# Antibody swaps against a Pasteurellaceae helicase

The target is a helicase from Pasteurellaceae, possibly a single domain of it: MQVEFLEDHFQNISHQFAYFKVGKIDYIIDFSNDIDLLTNLTDNQEILSLINGKQTYTIKFAVKEYYESTQADIELYAAPKGQKFSRNLIKELKEQLESLLYYHYLQYQPECYFFIAERPSLVRMYQKMCDNRHPILNEFQAITKLGHNQDCFIVKTPRYGAR

The starting antibody Fv, numbered sequentially along each chain, is: VH: QVQLVQSGAEVKKPGASVKVSCKGSGYTFIISSIHWVRQAPGQRLEWIGEIKVRTGTDKYNQKFKGRVTLTVDISASTAYMELSSLRSEDTAVYYCARQLPPSFIDIWGQGTLVTVSS VL: DVVMTQSPLSLPVTPGEPASISCRSSQSLDSRNDGSRLNWYLQKPGQSPQLLIYGAALRYSGVPDRFSGSGSGTDFTLKISRVEAEDVGVYYCMQDLKAPFTFGQGTKVEIK

Folding the sequences together gives this model.
């Protein structure tokens, strides 16, 4: 599967974006290397130690409709309203996110990824994803439930510690 | 160099329309959003709306619903804001500004003075 | 709409002295993934706004380290540790959490 990331660079900050679909819901995923923002999101010493000196991308995804909404009070990272998630749709979402991470790694080769679960249901979903990773991520290491709220996750790539 | 260059000042009568252009250069225009913000004399900055260049999808301040149209011409790397049914209180400097979503608004155009007088 | 309130509205300073500007929002600007969605802009005389601080506390690239931002929730502060002549202008806080995005009234900083 070929993934085309849209990319821009501004003053040492890189962003890569992709659109993907799960069931009838369109999503956007963003990979950003804004390390200053990342370190502002947490004062947890374990997290800071793991990312220190490492090329790190933060992963975020959102429902495309909410990202592009014209209505007031739309939460960017909210769960899709009115969408029932079957086991098959959750599996599809997991596979899309894992594939996008893997293809991003192939193209950009960071040392690790960082992401924060916006809500408790995402903590559970991300934990299950880390516990039952697709074989394409066999050489990656997940560190789960980091931070004071246990909602932060790090994925060490095969390049972590390699120099 | 990242730049947004806007069209020149306009003088309009009440009831007319104005269309302001905003040309981007020095970056990948298609992945950005273009915001429009105005500043009436002595007043604070006021957000008008945003258009996502890739999709043409917009959102705008409901205060302007029915009067504002945001468009883009990707091949020309140019965004447009059209404001119709102009009133004297629409006299302001109109700015375009860039955002690399989901990040922040960082680069602003030089501004376009629109004067509405009877 | 989220109401943004700045104080003071006018701030005359002597060069080399510190300056502090407060911004309060009518509702929390916190986001788990993006920090506090509070930005600071400087509009110098005759110029368009320029970004100083994003995410409440993060300096935009090229902004001098005498500028610092702090705060979370509904209360935010911009500090200039030693004001220089080039720092004169109007400072705006702006929230980009909820549309319509809204600005504070502005704080005019000028040399006395």
């Amino acid at each position: 599967m070929q993934v085309e990331f849209l990319e821009d660079h501004f003053q040492n900050i890189s962003h890569q974006f992709a659109y993907f679909k799960v069931g009838k819901i369109d999503y956007i995923i963003d990979f950003s290397n804004d390390i200053d923002l990342l370190t502002n999101l947490t004062d947890n010493q374990e997290i800071l130690s793991l990312i220190n000196g490492k090329q790190t991308y933060t992963i975020k995804f959102a429902v495309k409709e909410y990202y592009e909404s014209t209505q007031a009070d739309i939460e960017l990272y909210a769960a899709p309203k009115g969408q029932k998630f079957s086991r098959n749709l959750i599996k599809e979402l997991k596979e899309q996110l894992e594939s996008l991470l893997y293809y991003h790694y192939l193209q950009y080769q960071p040392e690790c990824y960082f992401f924060i679960a916006e809500r408790p249901s995402l903590v559970r979903m991300y934990q299950k994803m880390c516990d039952n990773r697709h074989p394409i991520l066999n050489e990656f290491q997940a560190i789960t439930k980091l931070g004071h709220n246990q909602d932060c996750f790090i994925v060490k790539t095969p390049r972590y510690g390699a120099r | 160099q990242v730049q947004l260059v806007q069209s020149g000042a306009e003088v309009k009568k009440p009831g007319a329309s104005v269309k302001v252009s905003c040309k981007g250069s020095g970056y990948t225009f298609i992945i950005s959003s273009i915001h429009w913000v105005r500043q009436a004399p002595g007043q604070r900055l006021e957000w008008i709306g945003e258009i996502k260049v890739r999709t043409g999808t917009d959102k705008y301040n409901q205060k302007f619903k029915g009067r504002v149209t945001l468009t883009v011409d990707i091949s020309a790397s140019t965004a447009y804001m059209e404001l119709s049914s102009l009133r004297s209180e629409d006299t302001a400097v109109y700015y375009c500004a860039r955002q690399l979503p989901p990040s922040f608004i960082d680069i602003w155009g030089q501004g376009t003075l629109v004067t509405v007088s009877s | 709409d989220v109401v943004m309130t700045q104080s003071p509205l006018s701030l005359p300073v002597t060069p080399g002295e510190p300056a502090s500007i407060s911004c309060r929002s009518s509702q929390s600007l916190d986001s788990r993934n993006d920090g506090s969605r509070l930005n600071w802009y400087l509009q110098k005389p005759g110029q368009s706004p320029q970004l100083l601080i994003y995410g409440a506390a993060l300096r935009y690239s090229g902004v001098p380290d005498r500028f610092s931002g702090s705060g979370s929730g509904t209360d935010f502060t911009l500090k200039i540790s030693r004001v220089e002549a080039e720092d004169v202008g109007v400072y705006y806080c702006m929230q980009d959490l909820k549309a319509p995005f809204t600005f504070g009234q502005g704080t005019k900083v000028e040399i006395k």

All structures and binding changes described here are predicted, not measured.

## Heavy-chain L to K at position 100

Heavy-chain L100 rests against target D8. Is a mutant with K here predicted to bind worse than the starting design, our first reference?

Yes, far worse. The mutant has no reliable modelled pose, so its contacts are unknown. Although lysine might seem a good partner for aspartate, this site probably prefers a nonpolar side chain.

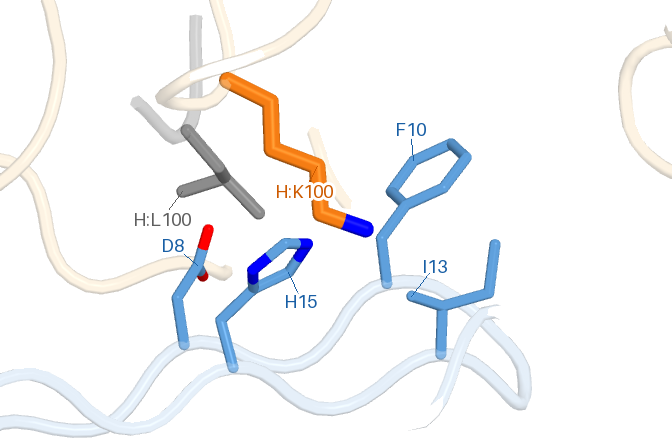
Heavy-chain L to K at position 100, with the old side chain gray, the new one orange, and target D8, F10, I13 and H15 blue. These views use one predicted model apiece and draw its polar contacts as dashes; the text follows the consensus of the predictions, so the two can differ.

## Light-chain N to Q at position 33

Light-chain N33 touches target K60 and Y77, and hydrogen-bonds to E118 and, through its own backbone, to K60. Should Q bind worse?

No, it should bind far better, and this mutant becomes the reference. Q33 keeps those contacts and adds a hydrogen bond to the backbone of target I116, plausibly thanks to its longer reach. Heavy-chain contacts also shift: S103 and F104 meet target F10, while R98 loses its salt bridge to target D8.

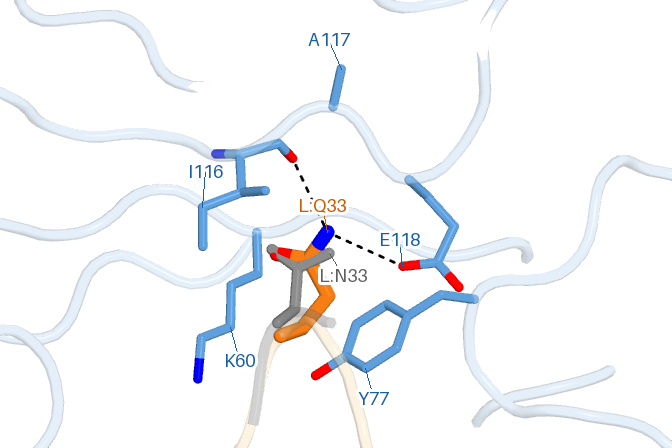
Light-chain N to Q at position 33, with target K60, Y77, I116 and E118.

## Light-chain Q to Y at position 33

Light-chain Q33 hydrogen-bonds to target K60, I116 and E118. What does a swap to Y do?

It severely impairs predicted binding, and no dependable pose emerges. A rigid aromatic ring may be too bulky for the space glutamine occupies.

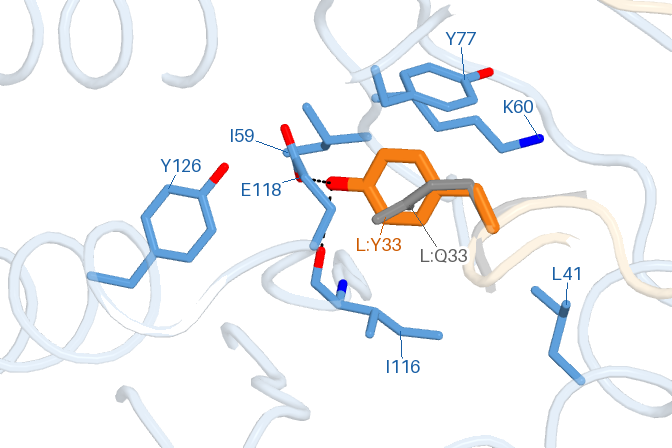
Light-chain Q to Y at position 33, with target K60, Y77, I116 and E118.

## Light-chain R to K at position 59

Light-chain R59 only grazes target Q11. What is the predicted consequence of K for target engagement?

Probably no change, so the reference stays. K59 makes no lasting target contact, and a swap that preserves charge at the periphery seems to matter little.

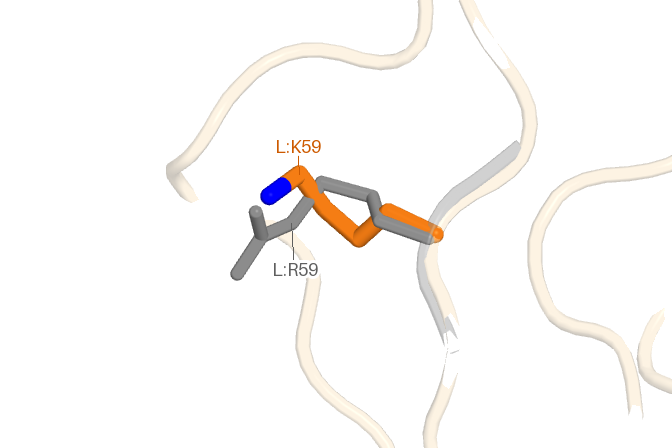
Light-chain R to K at position 59, with no target residue near enough to draw.

## Heavy-chain Y to S at position 27

Heavy-chain Y27 brushes target D8. Is S a help, a hindrance or neither?

A hindrance, by prediction. S27 hydrogen-bonds to the backbone of target E7, but heavy-chain T28 loses hydrogen bonds to target E7 and D8, and heavy-chain R98 loses its bond to target H9. The ring may hold these residues in position.

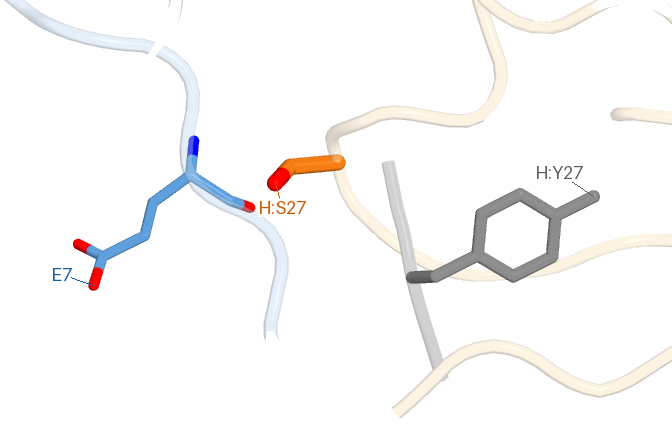
Heavy-chain Y to S at position 27 near target E7, with the old binder laid onto the new pose.

## Light-chain R to L at position 32

Light-chain R32 lies against target I116 and forms a salt bridge with D151. Is the L mutant expected to bind worse than the reference?

Yes, worse. L32 touches target I116 and E118 but cannot pair with D151, and the extra packing apparently does not replace the charge.

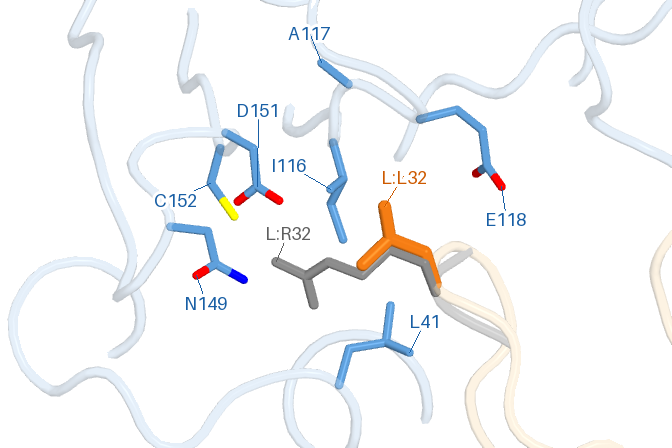
Light-chain R to L at position 32, with target I116, E118 and D151.

## Light-chain D to S at position 34

Light-chain D34 forms a salt bridge with target K60 and a hydrogen bond with Y77. Should we expect S to bind worse?

Yes, the prediction is far worse, with no trustworthy pose. Serine is shorter and neutral, so losing the charge pair is a likely cause.

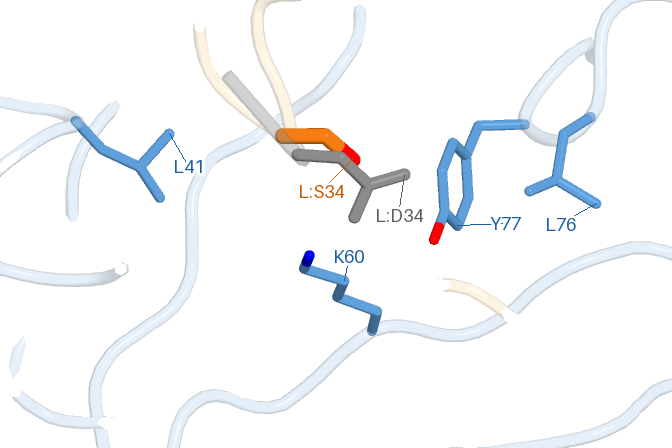
Light-chain D to S at position 34, with target L41, K60, L76 and Y77.

## Light-chain D to W at position 34

The reference still pairs light-chain D34 with target K60 and Y77. What does W do to binding?

It sharply weakens predicted binding, and the mutant cannot be placed with confidence. Tryptophan also removes the charge, and its bulk may crowd the site.

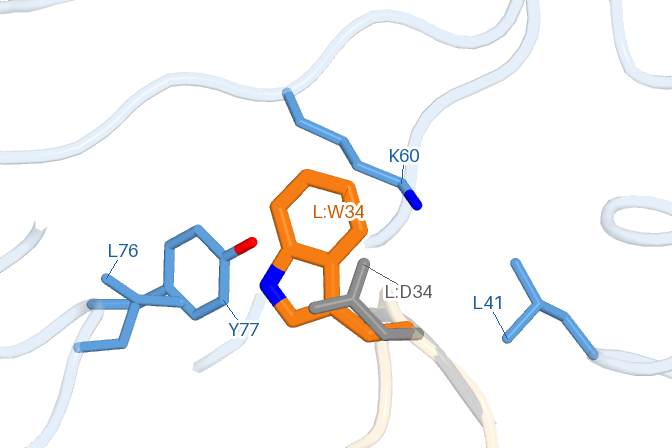
Light-chain D to W at position 34, with target L41, K60, L76 and Y77.

## Heavy-chain D to V at position 106

Heavy-chain D106 sits against target F10. How is V predicted to affect engagement?

Probably not at all, and D is retained. V106 still touches target F10, suggesting that this contact needs no charge. Elsewhere, heavy-chain T28 loses hydrogen bonds while heavy-chain V2, I31 and R54 gain packing, which may balance out.

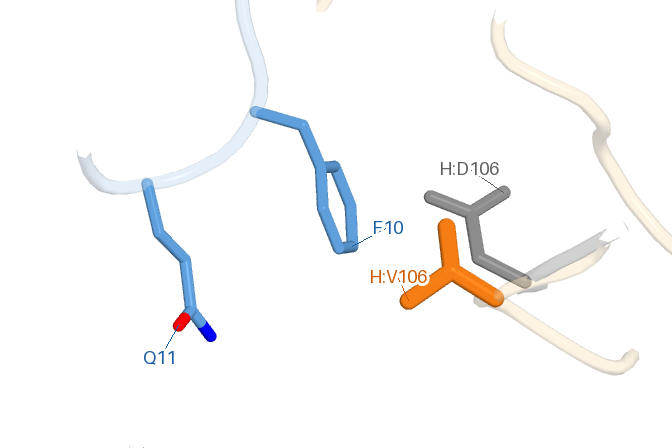
Heavy-chain D to V at position 106, with target F10 and Q11.

## Light-chain Q to L at position 33

The side chain of light-chain Q33 hydrogen-bonds to target E118 and the I116 backbone. Does L help, hinder or do neither?

It hinders predicted binding. L33 keeps the backbone bond to target K60 and nestles among K60, Y77, I116 and E118, but its side chain cannot hydrogen-bond. The site appears to reward a polar tip as well as suitable length.

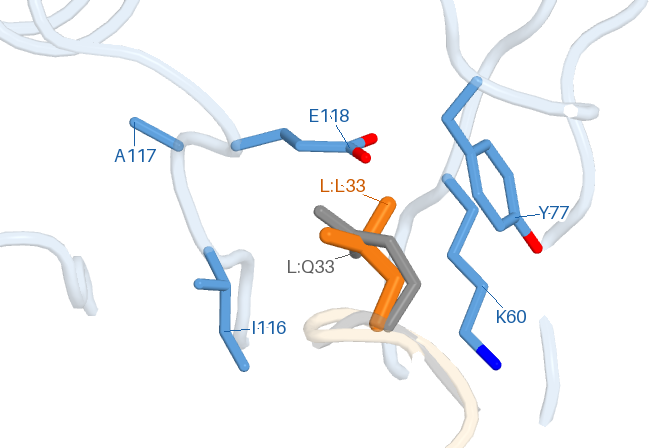
Light-chain Q to L at position 33, with target K60, Y77, I116 and E118.

## Light-chain Y to A at position 60

Light-chain Y60 leans on target F10 and Q11. Is the A mutant predicted to bind worse than the reference?

No, better, and it becomes the reference. A60 scarcely reaches target Q11, but heavy-chain L100 now meets target F10, and heavy-chain S103 and D106 hydrogen-bond to target H15 and Q11, respectively. Removing the ring may let this heavy-chain loop settle closer.

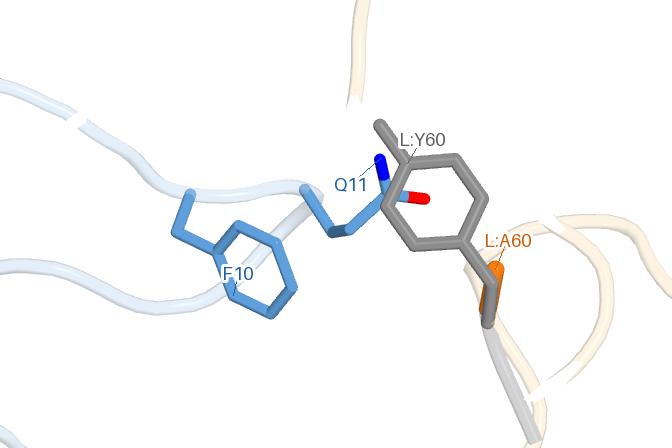
Light-chain Y to A at position 60, with target F10 and Q11.

## Heavy-chain S to L at position 103

Heavy-chain S103 touches target F10 and hydrogen-bonds to H15. Should L bind worse?

Yes, it is predicted to fall below the reference. L103 touches both residues without the hydrogen bond, and heavy-chain L100 loses contact with target H9 and F10. The larger side chain may displace the loop.

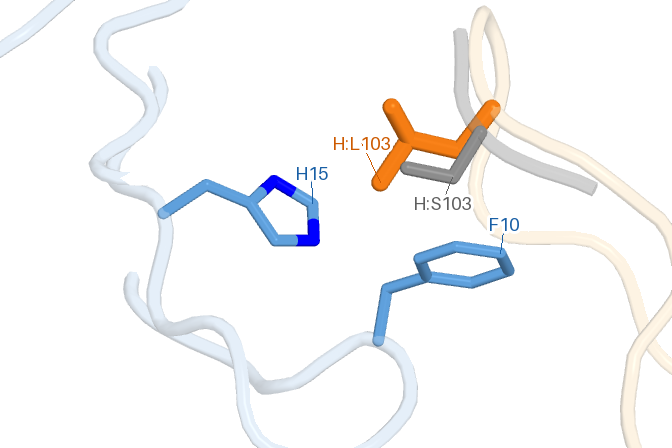
Heavy-chain S to L at position 103, with target F10 and H15.

## Light-chain G to P at position 55

Light-chain G55 makes only glancing contact with target N40. What does P do to binding?

It impairs modelled binding. P55 reaches target L37, but light-chain Y54 loses packing against target D34, and heavy-chain hydrogen bonds to target H15 and Y19 disappear. Proline's constrained backbone may distort the fit.

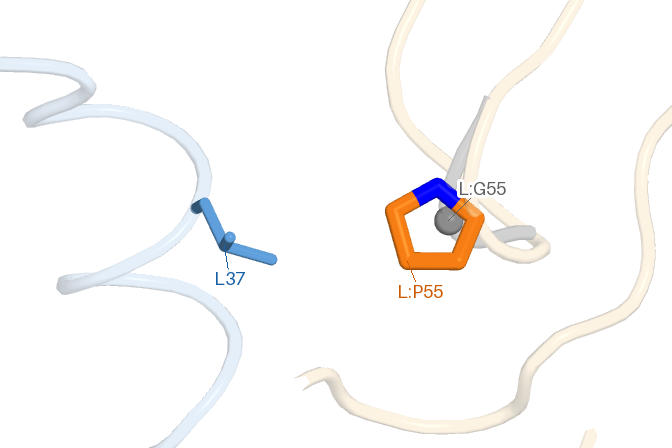
Light-chain G to P at position 55, with target L37.

## Light-chain R to K at position 37

Light-chain R37 has no consistent contact with the target. What is the prediction for engagement with K?

Probably weaker engagement. K37 has no consistent contact either, and heavy-chain T28 loses its hold on target D8. Contacts at the swapped position do not explain the result.

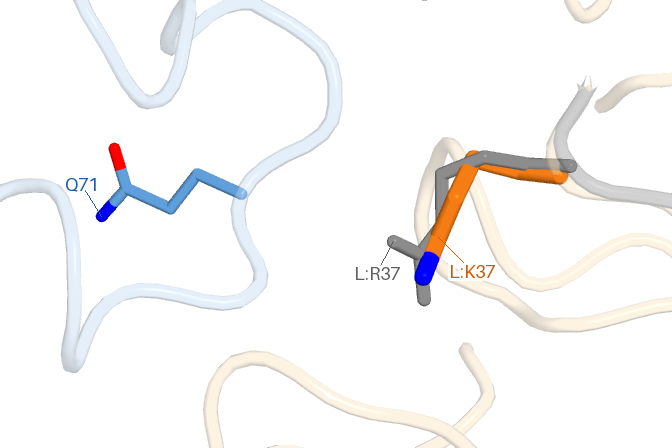
Light-chain R to K at position 37, with target Q71.

## Light-chain D to S at position 34, alongside A60

In the reference carrying light-chain A60, light-chain D34 still bonds to target K60 and Y77. Is S a help, a hindrance or neither here?

A predicted hindrance again, though less severe than before. S34 only skims target L37, L41 and K60, supporting the idea that aspartate's salt bridge and hydrogen bond matter.

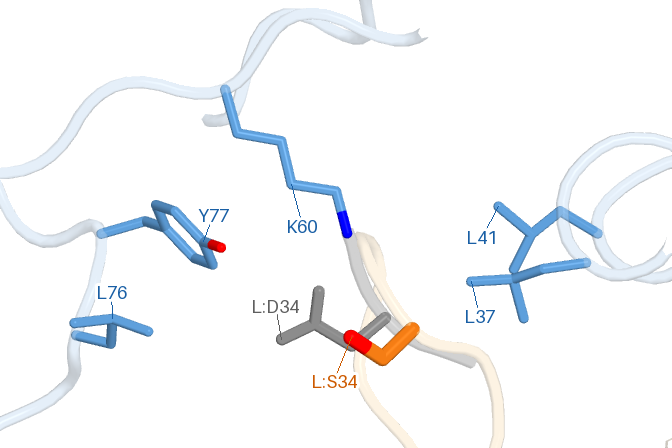
Light-chain D to S at position 34, with target L37, L41, K60 and Y77.

## Heavy-chain P to F at position 102

Heavy-chain P102 touches target D30. Is the F mutant expected to be a worse binder?

No, it is predicted to be better, and becomes the reference. F102 keeps target D30 and adds I28, K60, F61, A62, L76 and Y77, while heavy-chain P101 gains target F17 and I28. The ring seems to fill a largely hydrophobic pocket beyond proline's reach.

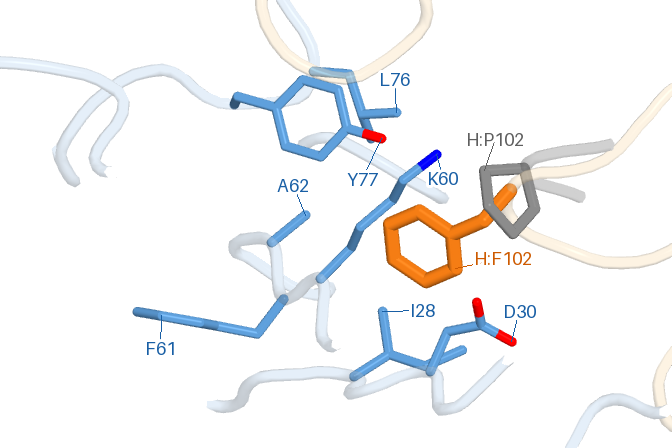
Heavy-chain P to F at position 102, with target I28, D30, K60, F61, A62, L76 and Y77.

## Light-chain L to V at position 58

Light-chain L58 lies against target D36, L37 and N40. Should V bind worse?

No, it should bind about as well as the reference, which keeps L. V58 touches the same helical patch, so a smaller nonpolar side chain seems sufficient.

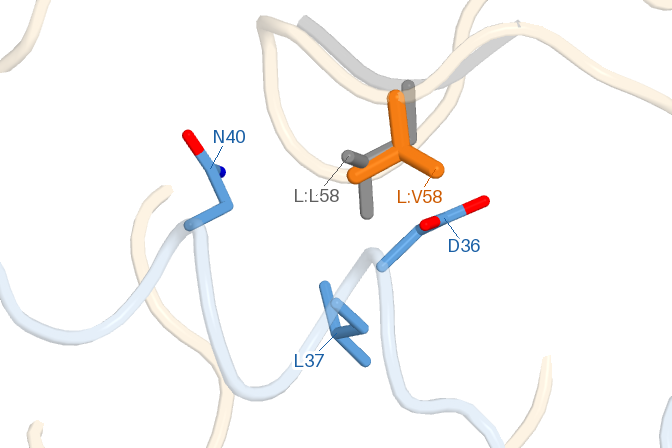
Light-chain L to V at position 58, with target D36, L37 and N40.

## What does this target want from a binder?

The best design carries light-chain N to Q at position 33, light-chain Y to A at position 60 and heavy-chain P to F at position 102. It has a confidently modelled interface and is predicted to bind far better than the start.

Its sequence is: VH: QVQLVQSGAEVKKPGASVKVSCKGSGYTFIISSIHWVRQAPGQRLEWIGEIKVRTGTDKYNQKFKGRVTLTVDISASTAYMELSSLRSEDTAVYYCARQLPFSFIDIWGQGTLVTVSS VL: DVVMTQSPLSLPVTPGEPASISCRSSQSLDSRQDGSRLNWYLQKPGQSPQLLIYGAALRASGVPDRFSGSGSGTDFTLKISRVEAEDVGVYYCMQDLKAPFTFGQGTKVEIK

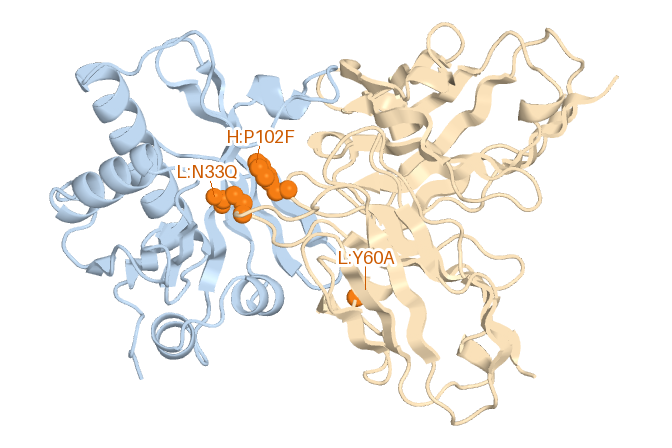
The whole final complex, with the target pale blue, the binder pale orange and side chains that differ from the start as orange spheres.

On the light chain, the predictions favor well-matched polar groups: positive R32 for target D151, the long amide of Q33 for target I116 and E118, and negative D34 for target K60 and Y77. Either L or V suits light-chain position 58, and small alanine is preferred to tyrosine at 60.

On the heavy chain, they favor nonpolar L100 along target D8 to F10, aromatic F102 beside target I28, L76 and Y77, and small S103 against target F10. Heavy-chain position 106 accepts D or V.

They argue against lysine at heavy-chain 100, leucine at heavy-chain 103, tyrosine or leucine at light-chain 33, and removing the charge at light-chain 32 or 34. They also favor keeping heavy-chain Y27 and light-chain G55 and R37: a residue that hardly touches the target is not necessarily free to change.